Q: The target is a helix-turn-helix transcriptional regulator from Bacteroidaceae.

Target sequence: MDIGNAIKLLRKRKDISQKELSNLCGISANALCSIESGGTFPSKSTIAKICNALKIPESYLLLFSISEEDIPENKRILYKTLCESIKEDLIQNL

Starting minibinder: SNELEKLVEKHGPKSKTAFILDILAEVAKDEIKEGNKKIAKIFKKHVDEYGDDEVLEIFEKIKAQ

Backbone model:
Amino acid sequence: MDIGNAIKLLRKRKDISQKELSNLCGISANALCSIESGGTFPSKSTIAKICNALKIPESYLLLFSISEEDIPENKRILYKTLCESIKEDLIQNL
Amino acid sequence: SNELEKLVEKHGPKSKTAFILDILAEVAKDEIKEGNKKIAKIFKKHVDEYGDDEVLEIFEKIKAQ
Repeated sequence: MDIGNAIKLLRKRKDISQKELSNLCGISANALCSIESGGTFPSKSTIAKICNALKIPESYLLLFSISEEDIPENKRILYKTLCESIKEDLIQNL
Repeated sequence: SNELEKLVEKHGPKSKTAFILDILAEVAKDEIKEGNKKIAKIFKKHVDEYGDDEVLEIFEKIKAQ
């Protein structure tokens, strides 16, 4: 699971700079950069602030955080296909 | 990964698969509430193609709304 990459992806999709997002969240730009690169795992409070600033539910951020490796091998084709189809629909509507 | 395990631990004794399905169910619920008919079609196609009972259960809950 890569929540930092998910935050980066969704932020870029909404055309929001790191400076703008960090300002909306009340955190430093360096803190956001560390989160997006995987250097720091965000607190529950920080996750909530990021989702509020991006105007998405937390479940959407978590969905985009799911990696293929998180899915058990015996379910991988099943759930990867479902996750990818839902992600594709969501990203086009953002 | 370590991040998924941290999130699963936070949500109690759930398998990684159950946690992923909960995420999918919550996204689907929110999208159907907002009028996204494509999400229902995606779930139906997946159930028709693979026959997964856990995904079928999510689809049935969505239809009941």

A: All structures and binding effects here are computed, not measured, and may be mistaken.

Q: What do the binder swaps D30->Y and N36->K do?

A: Predicted binding is sharply reduced. D30 rests against target Y60 and N36 hydrogen-bonds to target D89. Neither replacement holds a steady contact, and the binder shifts, so the starting design remains the template.

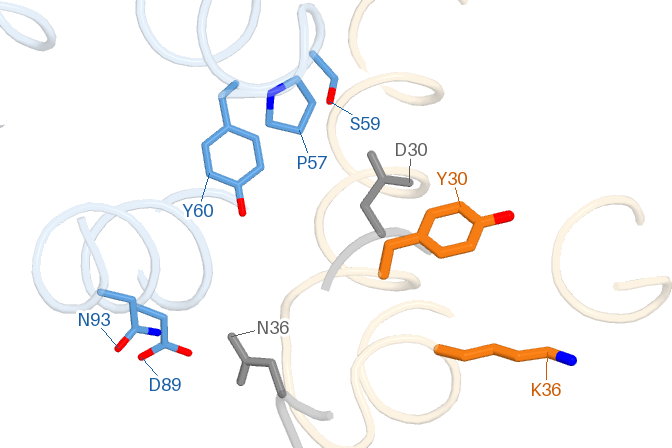
D30->Y and N36->K near target Y60 and D89, with old side chains gray, new ones orange and target residues blue. Each close-up shows one of several predicted models, with close polar atoms joined by dashes; a bond that most other predictions lack is treated as absent in the text.

Q: What about N36->Y with D52->E?

A: The design underperforms badly in silico. In the template, these loop residues supply a hydrogen bond to target D89 and a salt bridge to target K75. The variant cannot be placed reliably, so its contacts are unknown.

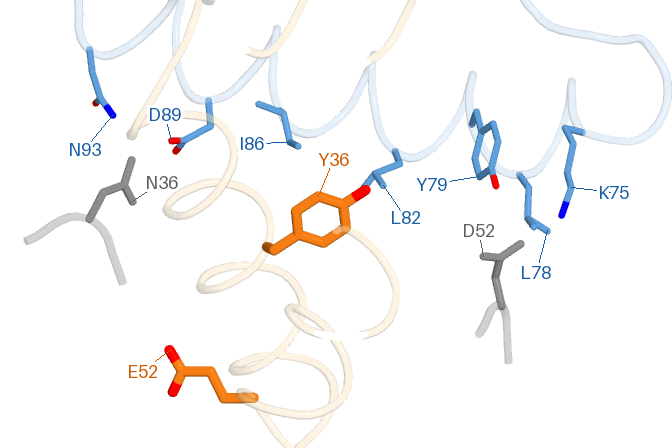
N36->Y and D52->E overlaid on the template's pose, near target K75 and D89.

Q: And A25->E with H46->L?

A: The modelled interface improves, and this becomes the template. Position 25 has no stable contact either way. In helix 3, leucine trades histidine's contact with target L78 for T81 while keeping L82. It may suit this largely nonpolar patch better, though neither swap is tested alone.

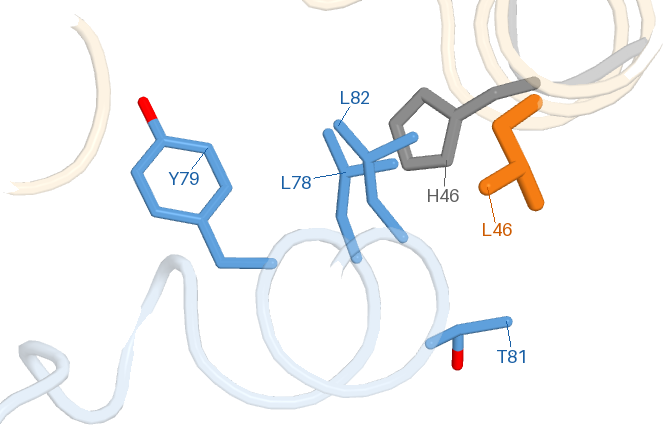
H46->L beside target L78, T81 and L82.

Q: How do V27->M and E31->Y fare?

A: They are predicted to be strongly deleterious. V27 nestles against target S59, Y60 and L63, and E31 hydrogen-bonds to that tyrosine. Larger side chains may crowd the site, but no dependable pose emerges to confirm it.

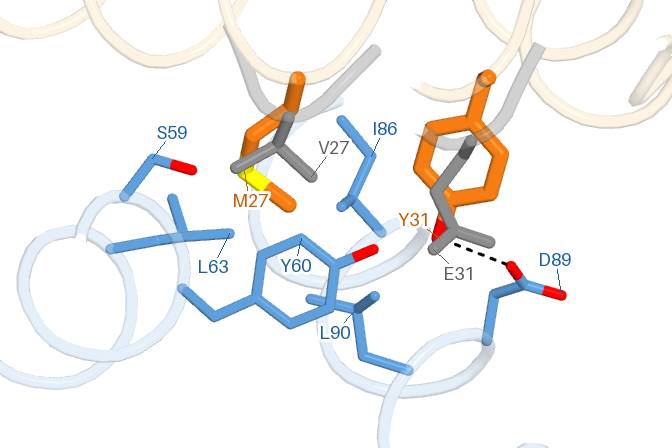
V27->M and E31->Y near target Y60, L63 and L90.

Q: What follows from D30->G and V55->A?

A: The design is far less likely to bind, by the model, and its placement is uncertain. The swaps cut back side chains that touch target Y60 and the target's L78, Y79 and L82 patch, respectively. Glycine may also loosen helix 2.

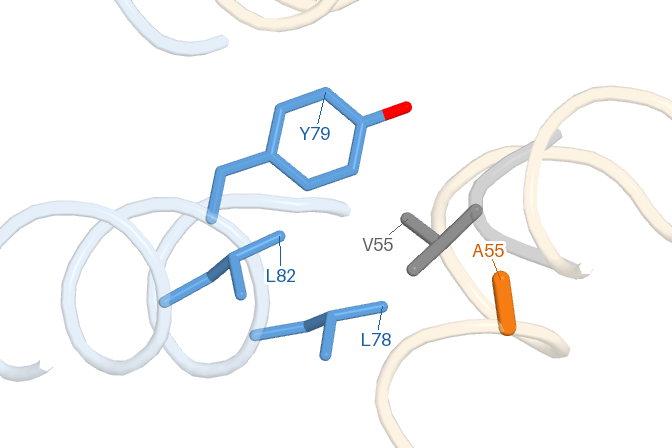
V55->A overlaid on the template's pose, near target L78, Y79 and L82.

Q: And E26->N with F43->V?

A: The modelled interface deteriorates markedly. N26 only grazes target S59, which E26 lies against. F43 covers target L82 and I86, whereas valine hardly reaches L82, probably leaving a hydrophobic gap.

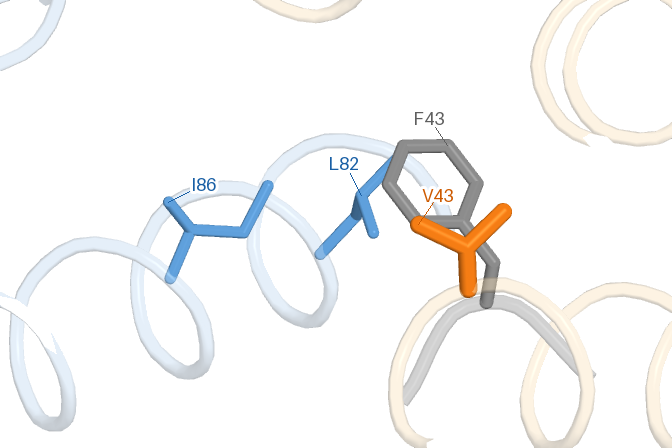
F43->V facing target L82 and I86.

Q: What happens with E3->S and E31->Q?

A: Predicted binding is essentially unchanged, so the template stays. Q31 keeps the hydrogen bond to target Y60 without placing a like charge near target D89. S3 retains target F41 but loses M1 and a hydrogen bond to the I3 backbone. Gains and losses may cancel.

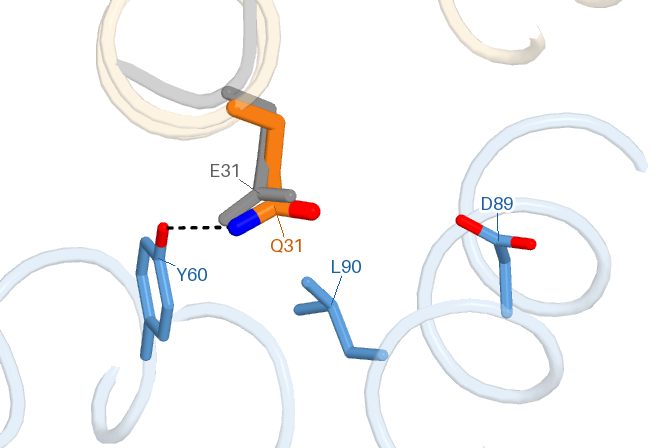
E31->Q among target Y60, D89 and L90.

Q: How about I20->K and L24->I?

A: This pair underperforms heavily in silico. K20 gains a salt bridge to target D70 but gives up target I66 and I71, while I24 touches additional nonpolar neighbours. A charge in a hydrophobic spot may cost more than those gains repay.

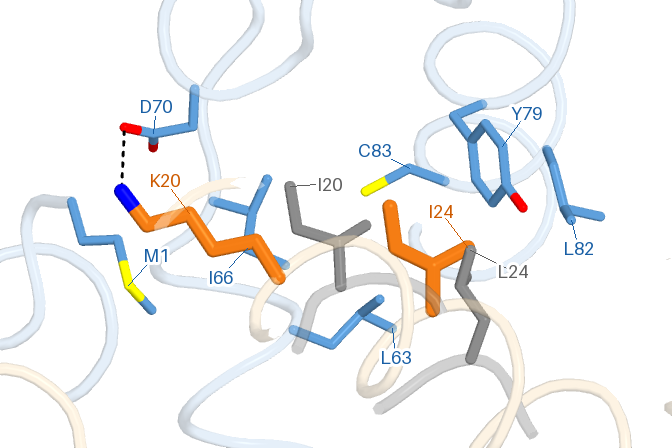
I20->K and L24->I near target I66, D70, L82 and C83.

Q: And K38->D with I42->M?

A: Predicted binding is greatly reduced. M42 preserves contact with target S85 and I86, but D38 replaces a salt bridge to target D89 with a like charge, making repulsion a plausible cause.

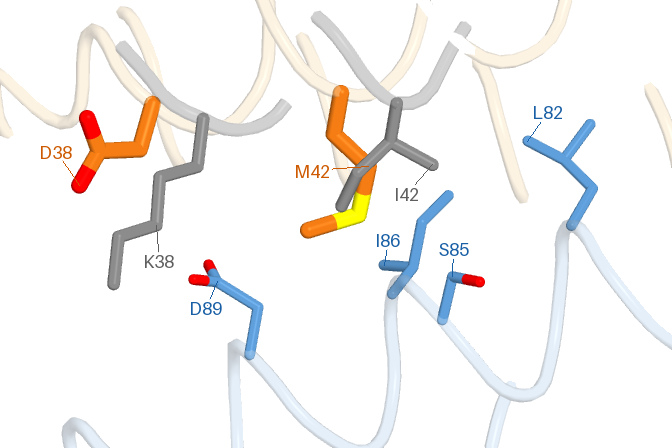
K38->D and I42->M beside target S85, I86 and D89.

Q: What do F43->I and Y50->V do?

A: The modelled interface deteriorates severely. I43 loses target L82 and only brushes I86, while V50 no longer holds target I77 and L78. Both seem too short to replace the aromatic rings.

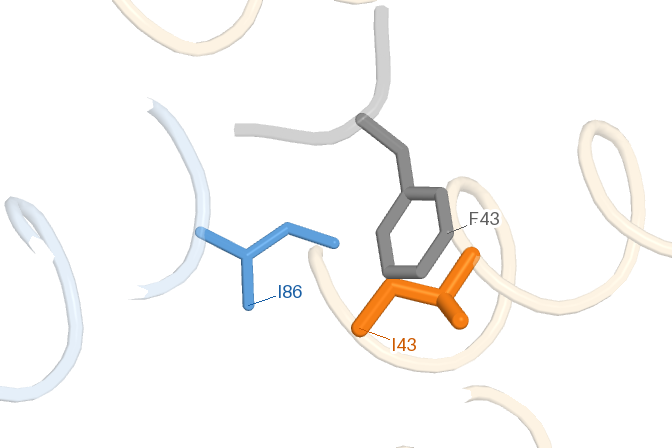
F43->I near target I86, with the old binder overlaid on the new pose.

Q: And F43->L with Y50->F?

A: These are predicted to be deleterious, though less so. F50 keeps target I77 and L78, and L43 keeps target L82 but loses I86. Retaining more of the packing may explain the smaller penalty.

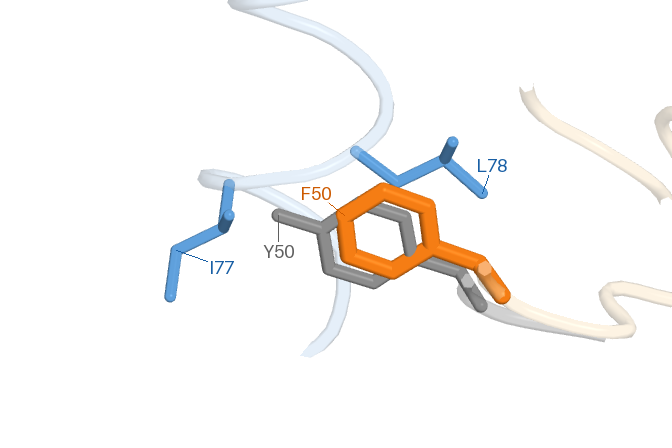
Y50->F beside target I77 and L78.

Q: What about K10->M and D30->H?

A: The design outperforms the template in silico and replaces it. K10 has no steady partner, whereas M10 lies against target F41, S43, K44 and I47, with a backbone hydrogen bond to K44. H30 keeps the contact with target Y60, adds a hydrogen bond to it and reaches target P57. Either swap, or both, could be responsible.

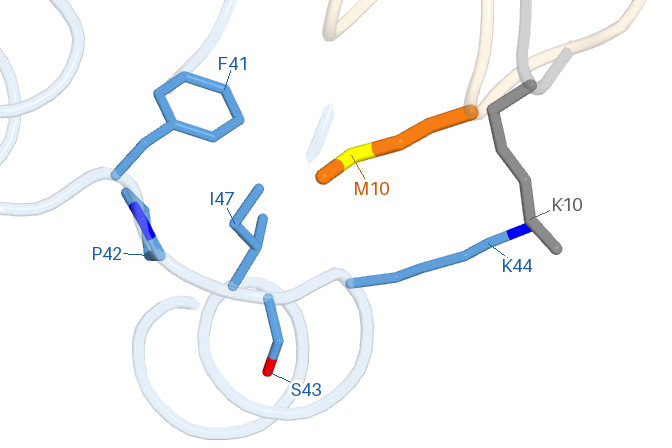
K10->M near target F41, S43, K44 and I47.

Q: How do I20->R and K38->N compare?

A: Binding is less likely, by the model. R20 keeps target I71 and reaches I66 and the S67 backbone, but helix 1 loses contacts with target M1. N38 turns the salt bridge to target D89 into a hydrogen bond, possibly a weaker link.

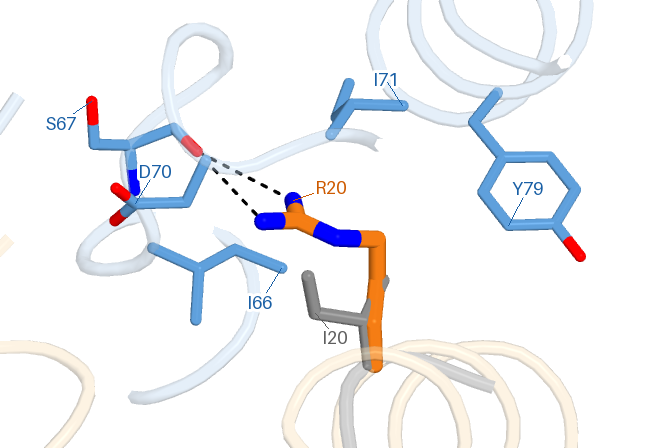
I20->R among target I66, S67, D70 and I71.

Q: And I20->N with E26->V?

A: Predicted binding is much reduced, with no trustworthy pose. E26 only skims target S59 in this template, while I20 sits against target D70 and I71, so losing the nonpolar isoleucine is the likelier cause.

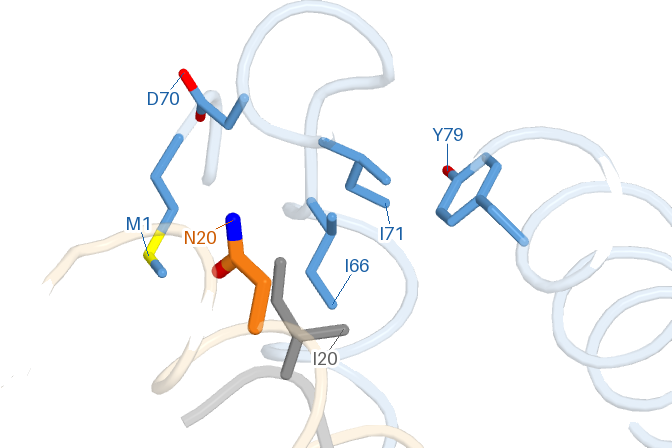
I20->N near target I66, D70 and I71.

Q: What comes of L24->Y and H30->A?

A: The modelled interface deteriorates sharply. Y24 keeps target C83 but trades L82 for L63 and I66, and A30 scarcely meets target Y60. The salt bridge from D52 to target K75 also disappears, perhaps because the bulky tyrosine disturbs the fit.

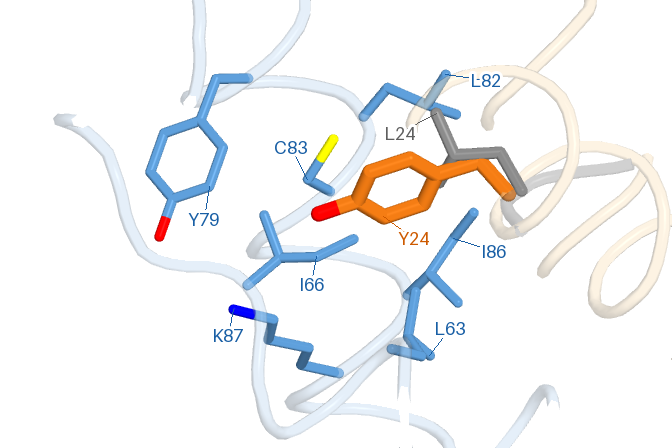
L24->Y among target L63, I66, L82 and C83.

Q: And H30->S with E31->Y?

A: The pair is predicted to be highly deleterious. S30 makes only glancing contact with target P57 and Y60, and Y31 hydrogen-bonds to target D89 instead of Y60. Neither position now bonds to target Y60, which may explain the drop.

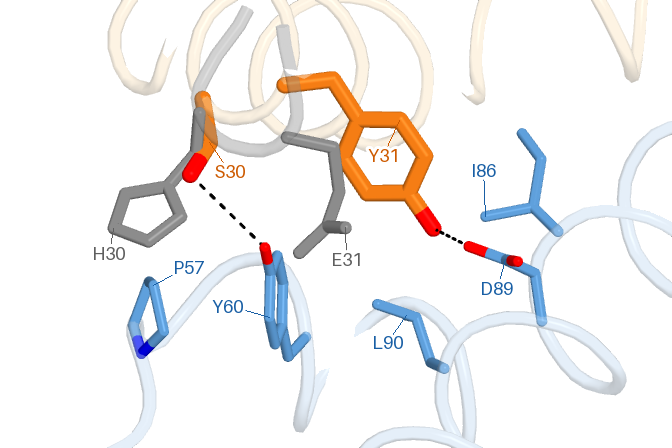
H30->S and E31->Y near target P57, Y60 and D89.

Q: How about M10->W and K38->L?

A: Together they are predicted to be about neutral, and the template stays. W10 still covers target F41, K44 and I47, though without the backbone hydrogen bond. L38 touches target D89 without a salt bridge, suggesting that the bridge is dispensable or its loss is offset.

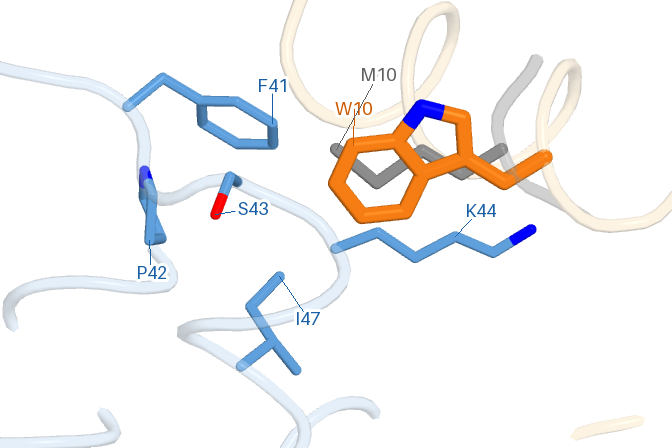
M10->W beside target F41, K44 and I47.

Q: What do I42->L and F43->V do?

A: The design underperforms by a wide margin in silico. L42 exchanges target I86 for L82, V43 has no lasting contact, and V55 loses target Y79 and L82. The hydrophobic cluster appears to loosen.

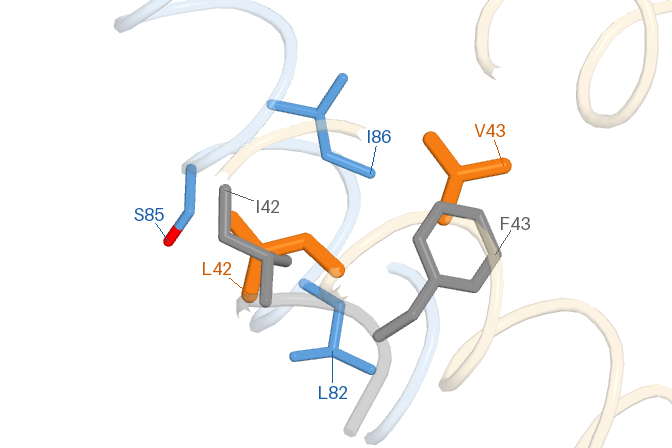
I42->L and F43->V near target L82, S85 and I86.

Q: Which design comes out best?

A: The one carrying K10->M, A25->E, D30->H and H46->L. Its predicted binding is greatly improved over the start, and its interface is modelled with confidence.

Final sequence: SNELEKLVEMHGPKSKTAFILDILEEVAKHEIKEGNKKIAKIFKKLVDEYGDDEVLEIFEKIKAQ

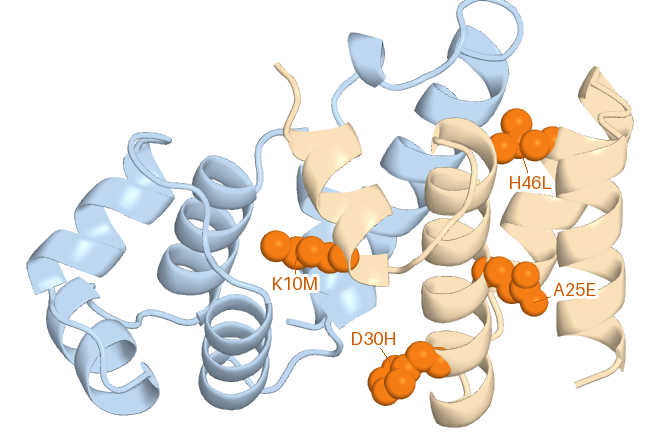
The whole final complex, with the target pale blue, the binder pale orange and side chains that differ from the start as orange spheres.

Q: What does this target want from a binder?

A: The predictions favor a broad hydrophobic face. Binder I20, I23, L24 and V27 cover the target surface around L63, I66, I71 and C83, while binder I42, F43, L46, Y50 and V55 follow the target helix bearing L78, L82 and I86. A large nonpolar residue at 10, methionine or apparently tryptophan, extends that face to target I47.

Around it, the predictions favor hydrogen bonds to target Y60, from histidine at 30 and glutamate or glutamine at 31. They also favor keeping binder N36 beside target D89, and binder D52 beside target K75.

Because the swaps come in pairs, lessons about single positions are inferences. The predictions argue against polar or charged residues at 20, anything smaller than phenylalanine at 43, tyrosine at 24, 30 or 31, very small residues at 30, and a negative charge at 38 facing target D89.